# Mutating a nanobody against a Knr4/Smi1-like protein

The starting design is a nanobody modelled against a Knr4/Smi1-like domain-containing protein from Chitinophaga. All structures and binding effects here are computed, not measured, and may be mistaken.

Target: MSNWTDDMIDYWRGRQVLLNEGTLIEMIAETESLICYRFPGDFKELYLQADGFATPGEADWPFCMWSLERITSEYLAHPTTDFIGFGEWIDTRTVIGFLKWKSGVYFQKQPQIAVAGTFRESLERMIDNEGQLQEES

Starting nanobody: QVQLVESGGGLVQAGGSLRLSCAASGFTDPPRLMYWYRQAPGKEREWVAAIITDNGYTEYADSVKGRFTISRDNAKNTVYLQMNSLKPEDTAVYYCYVLKRRRYWGQGTQVTVSA

The predicted pose of the binder on its target:
């Protein structure tokens, strides 16, 4: 049975995205402890299969999904934040992520309006829109 | 193969200083986060300090703030822990640690602070 993570990974590989090997549930839990945040279930499902994108060489995709290590380092670099970034568009450096106190996916600079209801939905909408996401107007 | 090699431990009198080193090798990409932990006899291993190697951002446990400084030499892929104003309660085995899809621990280096 194929689940949505297999389909997503296949899609990215077809766009020549290099993926890190999957992580372990214990490593996700350790990250959650370090940043004081529990990732959604769909996020964990994907990261057990692929720990974000490897450094791109020839990727035909405009978005970079971060490894857990990078998610952690980006979070720790801010003195106080409720925002947990998980990726960015390469050309604009626009960051999306989670909020600790609210479900959904948000642009870092506009935390008032969710761009998707779930992590999975945000990725599926990117596929539907040539790798882009736009906030609701 | 991944290796984390600590050095610089030893015996020092209270109020003294030591500098620990941790050389990292064998990673496909250099670690973005490197940590120091310590474990005193009969206690659980505890976090001491962290550094983000890209930009030099650092964090410290409250018990060592103002006395310990973590730093990195990017050319040598090495992190340091400068320990000043050492106290007997700083006595522990100090470990270098990297979390990068797997846990990587160094072998540890003993620091002993005499009264």
């Amino acid at each position: 049975m194929s689940n949505w993570t297999d389909d997503m990974i296949d899609y990215w590989r077809g766009r020549q995205v290099l993926l890190n090997e999957g992580t372990l549930i214990e490593m996700i839990a350790e990250t959650e402890s370090l940043i004081c945040y529990r990732f959604p279930g769909d996020f964990k499902e994907l990261y057990l299969q692929a720990d974000g994108f490897a450094t791109p060489g020839e990727a035909d995709w405009p978005f970079c999904m971060w490894s857990l290590e990078r998610i952690t380092s980006e979070y720790l670099a801010h003195p106080t934040t409720d925002f947990i970034g998980f990726g960015e568009w390469i050309d604009t450096r626009t960051v999306i992520g989670f909020l600790k106190w609210k479900s959904g996916v948000y642009f870092q600079k506009q935390p008032q309006i969710a761009v998707a209801g779930t992590f999975r939905e945000s990725l599926e909408r990117m596929i539907d829109n040539e790798g882009q996401l736009q906030e609701e107007s | 193969q991944v290796q984390l090699v600590e050095s610089g431990g030893g015996l020092v009198q209270a109020g003294g200083s030591l500098r620990l080193s941790c050389a990292a090798s064998g990673f496909t990409d250099p670690p973005r986060l490197m940590y120091w932990y310590r474990q005193a006899p009969g206690k659980e291993r505890e976090w001491v300090a962290a550094i983000i190697t890209d930009n030099g951002y650092t964090e410290y446990a409250d018990s060592v703030k103002g006395r310990f400084t973590i730093s990195r030499d990017n050319a040598k892929n090495t992190v340091y822990l400068q320990m000043n104003s050492l106290k007997p309660e700083d006595t522990a085995v100090y470990y270098c640690y990297v979390l990068k899809r797997r846990r990587y621990w160094g072998q540890g280096t003993q620091v002993t602070v005499s009264a």

Numbering runs sequentially along each chain, without an antibody scheme.

In CDR1, the backbones of R32 and L33 hydrogen-bond to target E69, while R32 sits near the like-charged target R70. In CDR2, I52 and Y57 rest on the helix carrying target L76 and A77. CDR3 supplies salt bridges: K100 to target E69, R101 to D51 and R103 to E30. Nanobody Y97 also hydrogen-bonds to E30.

Each variant is built from the best so far, the working design, and compared with it.

## Y57F and L99M

Q: What do Y57F in CDR2 and L99M in CDR3 do?

A: The variant scores above the start and becomes the working design. F57 keeps target A77 but loses contact with L76, including a hydrogen bond to its backbone. M99 lies against target M27 and E30 as leucine did, and nanobody R102 gains a hydrogen bond to the target's G22 backbone. Flexible methionine may fit better, but neither mutation is isolated.

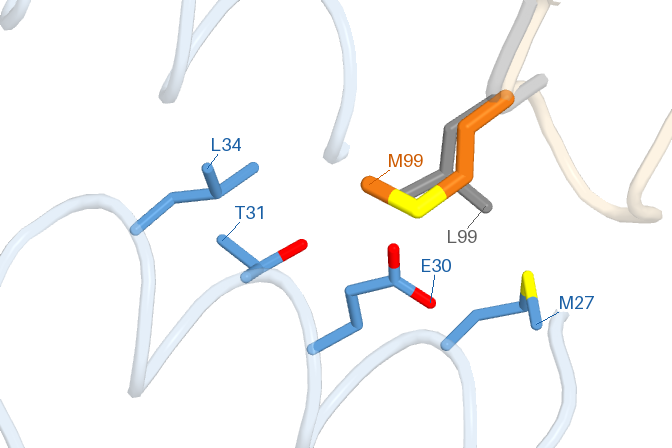
L99M beside target M27, E30 and L34, with the old side chain gray, the new one orange and target residues blue. Only one of the repeated predictions is pictured each time, with dashes for its possible hydrogen bonds; the text follows the consensus of the predictions, so the two can differ.

## R32V and F57I

Q: How do R32V in CDR1 and F57I fare?

A: They score far below the working design, with no reliable placement on the target. Valine removes the charge near target R70 but may be too short to cover E69 and R70. Isoleucine removes the ring against target A77.

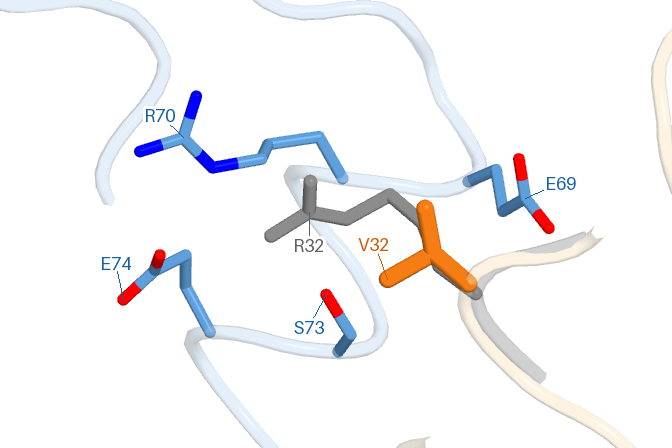
R32V near target E69 and R70.

## R32H and R102E

Q: What about R32H with R102E in CDR3?

A: The pair is predicted to be strongly deleterious, and docking becomes uncertain. Histidine shortens the side chain beside target R70. In the working design R102 forms a salt bridge with target E21, which glutamate would probably repel.

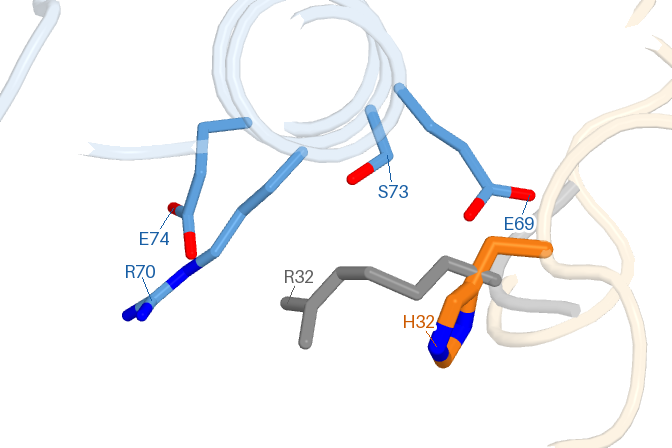
R32H near target E69 and R70.

## R32Y and L33R

Q: What happens with R32Y and L33R, neighbors in CDR1?

A: This variant scores far lower and has no dependable pose. Arginine puts a charge where leucine lay against target T72 and S73, and either mutation could disturb the backbone hydrogen bonds to target E69.

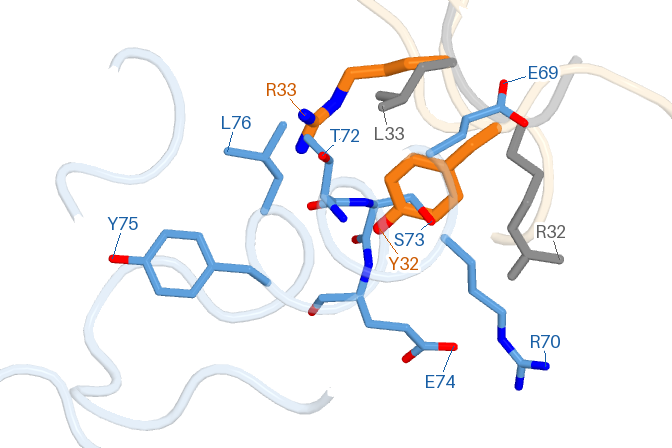
L33R and R32Y, laid onto the earlier pose, near target E69, R70, T72 and S73.

## L33F and R102Q

Q: How does L33F combine with R102Q?

A: The predicted effect is strongly deleterious, leaving the complex unresolved. Phenylalanine may crowd target T72 and S73, while neutral glutamine cannot keep the salt bridge to target E21.

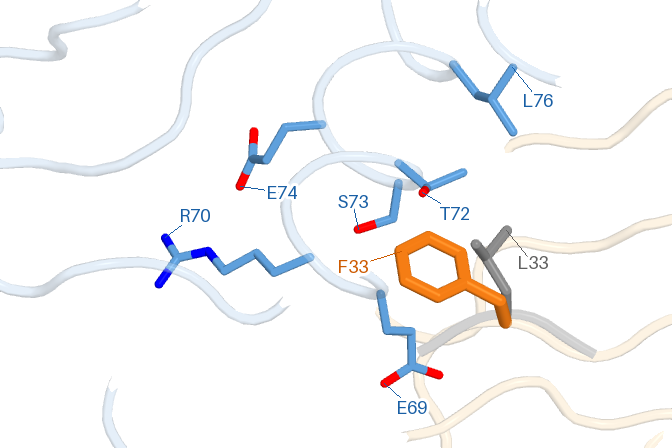
L33F, laid onto the earlier pose, near target T72 and S73.

## R32P and F57Y

Q: What follows from R32P and F57Y?

A: The variant scores far below the working design and cannot be placed with confidence. Y57 merely restores the starting residue, so proline is the likelier cause. It lacks a backbone NH and constrains the loop where it hydrogen-bonds to target E69.

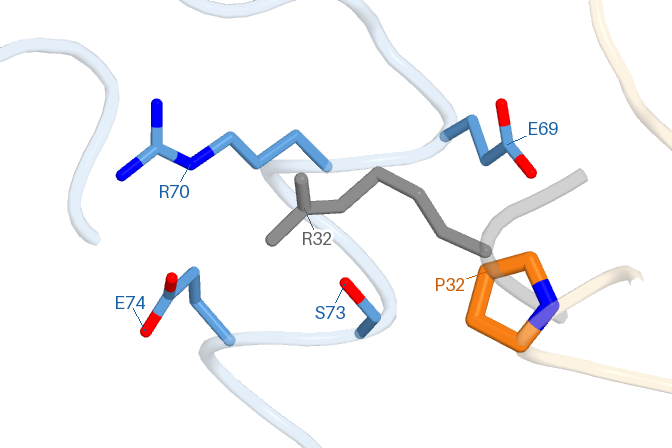
R32P near target E69 and R70.

## I52N, K100M and R101Y

Q: What do I52N in CDR2 and K100M and R101Y in CDR3 bring?

A: Together they are predicted to be highly deleterious, and no clear pose emerges. The charges that paired with target E69 and D51 are gone, and polar asparagine seems ill suited to target L76 and A77.

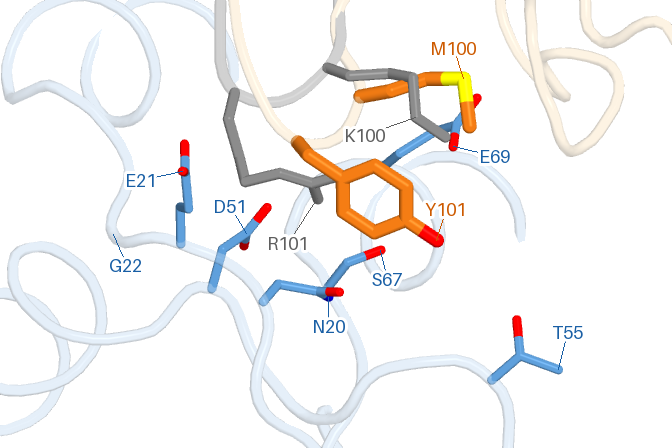
R101Y and K100M near target E21, D51 and E69.

## R32P and Y97R

Q: How does R32P fare alongside Y97R in CDR3?

A: It scores far lower, without a trustworthy complex. Arginine could in principle pair with target E30, but it replaces the tyrosine already hydrogen-bonded there, and proline may again distort CDR1.

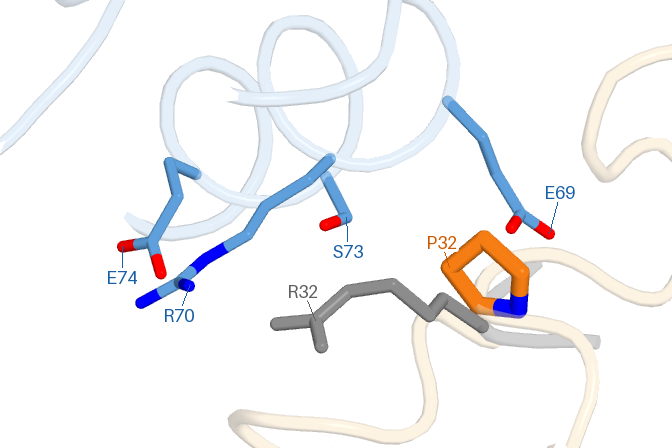
R32P, laid onto the earlier pose, near target E69 and R70.

## P31Y, R32L and F57I

Q: What is the effect of P31Y and R32L in CDR1, plus F57I?

A: The trio scores far below the working design, and its position is uncertain. P31 only grazes target E69, but may shape the loop. Leucine offers target R70 less surface, and the ring against target A77 is removed.

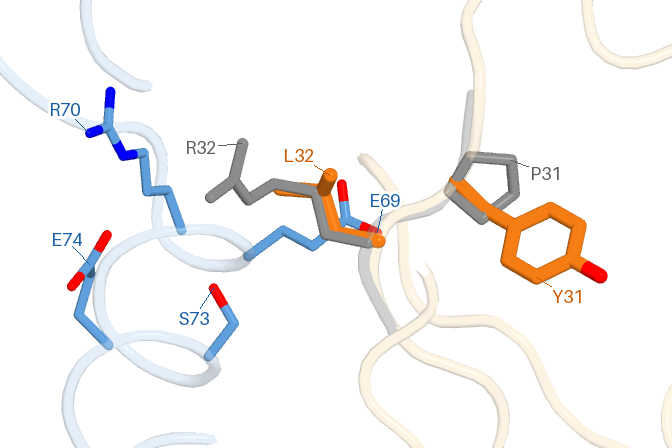
R32L and P31Y near target E69 and R70.

## I52M and R101S

Q: What changes with I52M and R101S?

A: The variant is predicted to be deleterious, though it still docks. M52 keeps target L76 but loses A77. S101 hydrogen-bonds to target E21 and, through its backbone, T23, yet gives up the N20 contact and the D51 salt bridge. The new bonds apparently do not cover the losses.

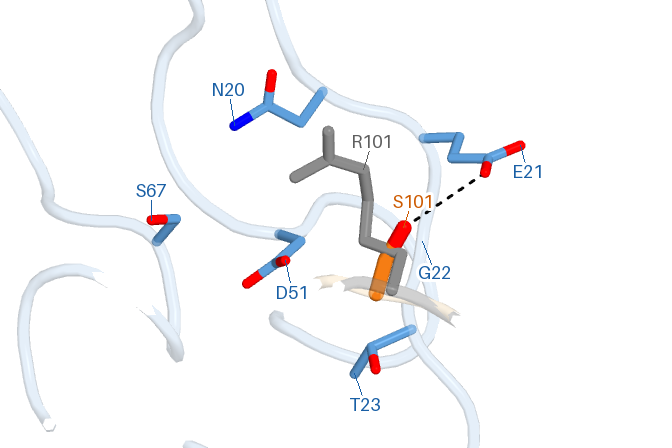
R101S among target N20, E21, T23 and D51.

## I52V, F57G and R101T

Q: How do I52V, F57G and R101T perform?

A: They score far lower, with no settled pose. All shrink their side chains, likely thinning the cover over target L76 and A77, and threonine has no charge for target D51.

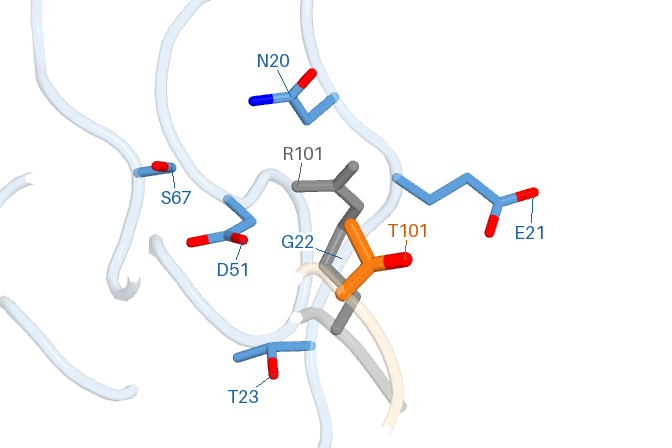
R101T among target N20, E21, T23 and D51.

## Y35F and R103A

Q: What about Y35F in CDR1 with R103A in CDR3?

A: The prediction is strongly deleterious, and the placement is unreliable. Y35 only brushes target L34, so the likelier cost is losing R103, which lies along target M27 and pairs with E30.

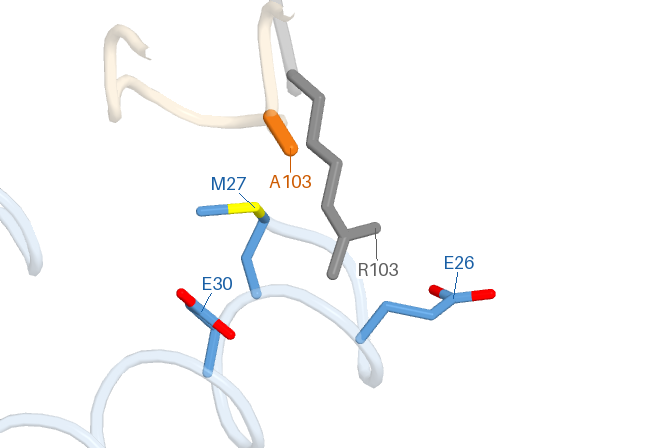
R103A near target M27 and E30.

## F57N and R102Y

Q: Where do F57N and R102Y land?

A: They score far below the working design, without a convincing complex. Asparagine offers target A77 little hydrophobic surface. Tyrosine might cover target L24 as arginine did, but cannot form a salt bridge with E21.

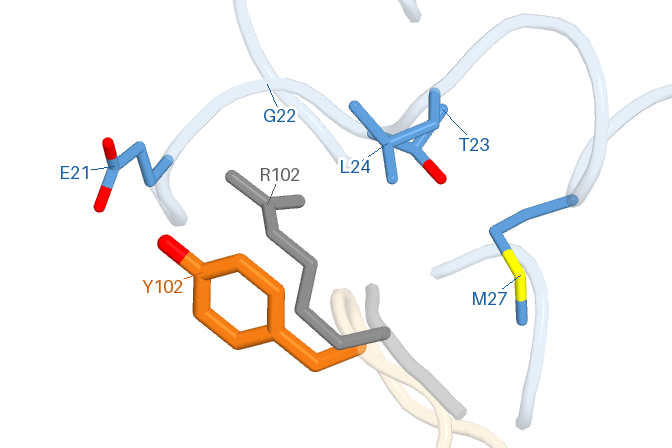
R102Y near target E21, G22 and L24.

## L33F and R101K

Q: What results from L33F with R101K?

A: This pair is predicted to be highly deleterious, and docking is ambiguous. Lysine keeps the charge for target D51 but lacks arginine's broad, flat tip. Since S101 still allowed docking, crowding of target T72 and S73 by F33 is a plausible cause.

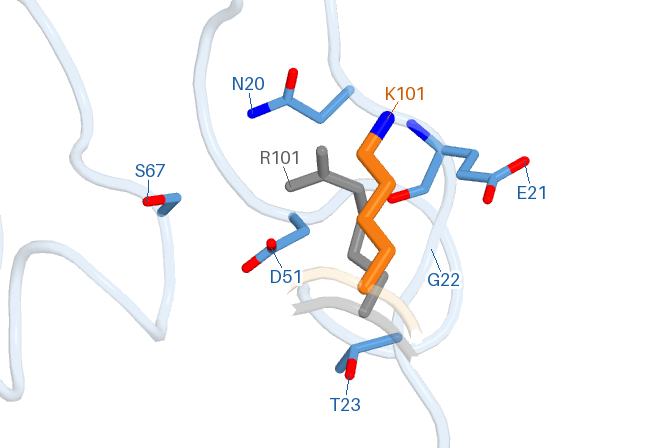
R101K, laid onto the earlier pose, near target N20, E21 and D51.

## T28L, P31V and R32W

Q: What do T28L, P31V and R32W, all in CDR1, do?

A: The variant scores far above the working design and replaces it. L28 reaches target L18 and A54, where threonine had no steady contact. V31, like proline, just grazes target E69. W32 keeps the backbone hydrogen bond to E69 and lays a broad, uncharged ring against E69 and R70.

Nanobody D29 now touches target A54 and hydrogen-bonds to N20, while Y97 loses its bond to target E30. Charge relief alone is an unlikely explanation, since other uncharged residues at position 32 accompanied large drops. The credit belongs to the trio.

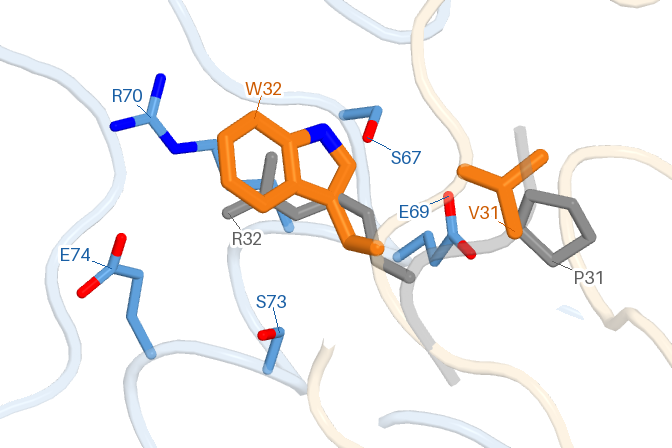
R32W and P31V near target E69 and R70.

## I52Y and M99K

Q: How do I52Y and M99K affect things?

A: They are predicted to be strongly deleterious, with no secure placement. Tyrosine may be too bulky where isoleucine meets target S73, L76 and A77. Lysine could pair with target E30, but brings a charge beside hydrophobic M27.

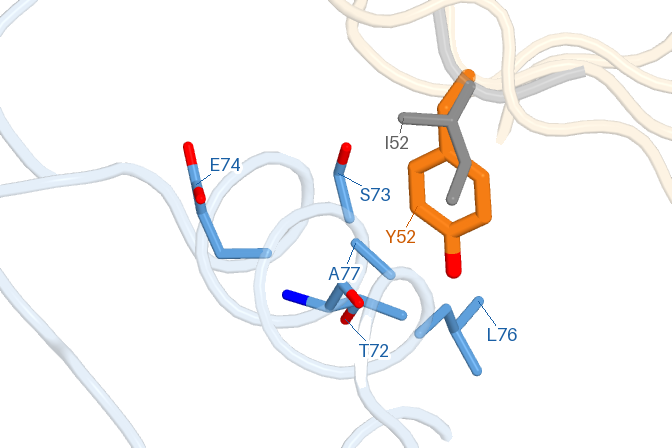
I52Y, laid onto the earlier pose, near target S73, L76 and A77.

## L28F and Y35W

Q: What comes of L28F and Y35W in CDR1?

A: The pair is predicted to be beneficial and joins the working design. F28 keeps target L18 and A54 and adds N20. W35 reaches target L34, which tyrosine no longer touched steadily. The added packing plausibly outweighs nanobody R102's lost hydrogen bond to target G22.

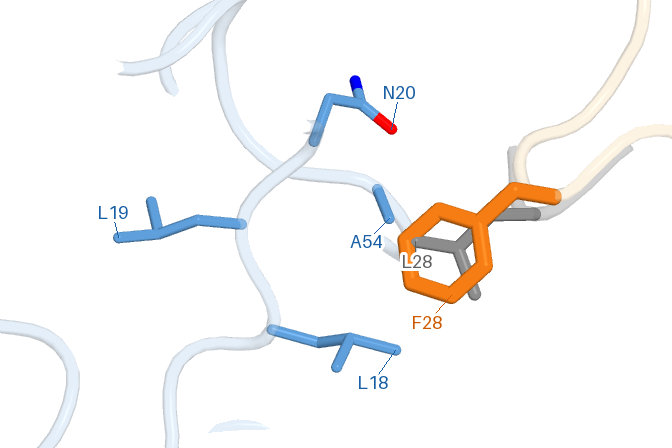
L28F near target L18, N20 and A54.

## I52M and F57I

Q: What happens with I52M and F57I in CDR2?

A: The variant scores far lower and lacks a credible pose. Both residues stay hydrophobic, so shape may matter against target S73, L76 and A77, though the contacts cannot say which mutation is responsible.

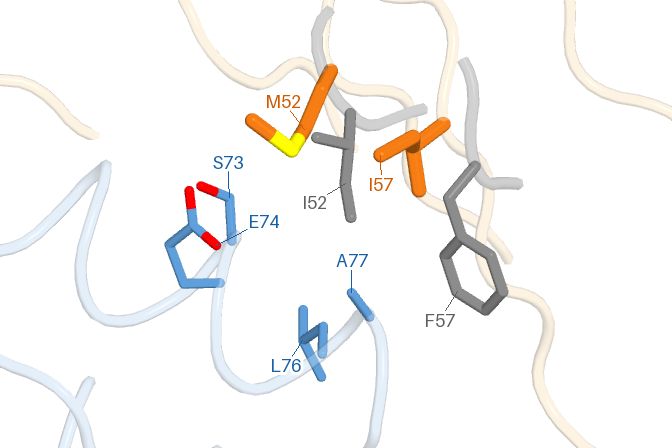
I52M and F57I near target S73, L76 and A77.

## What this target wants

The best design carries T28F, P31V, R32W, Y35W, Y57F and L99M. It scores far above the start, with a confidently predicted interface.

Final nanobody: QVQLVESGGGLVQAGGSLRLSCAASGFFDPVWLMWWYRQAPGKEREWVAAIITDNGFTEYADSVKGRFTISRDNAKNTVYLQMNSLKPEDTAVYYCYVMKRRRYWGQGTQVTVSA

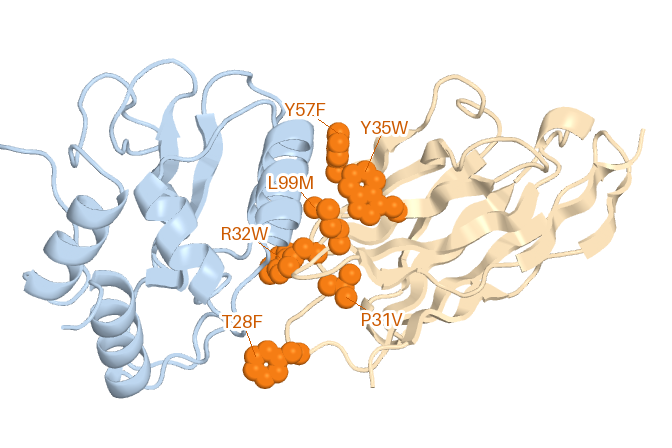
The final complex, with the target pale blue, the nanobody pale orange and side chains that differ from the start as orange spheres.

The predictions favor large aromatics in CDR1: F28 against target L18, N20 and A54, W32 against E69 and R70, and W35 against L34. Nanobody D29 hydrogen-bonds to target N20, and the backbones of W32 and L33 to E69.

They also favor well-fitted hydrophobic side chains on the target's helices: L33 at T72, S73 and L76, I52 at S73, L76 and A77, F57 at A77, and M99 at M27, E30 and L34. CDR3 keeps positive charges, with K100, R101 and R103 facing target E69, D51 and E30.

Mutations were always combined, so single-position advice is an inference. The predictions argue against stripping CDR3's charges, putting proline at 32, enlarging 33, replacing I52 or removing the ring at 57.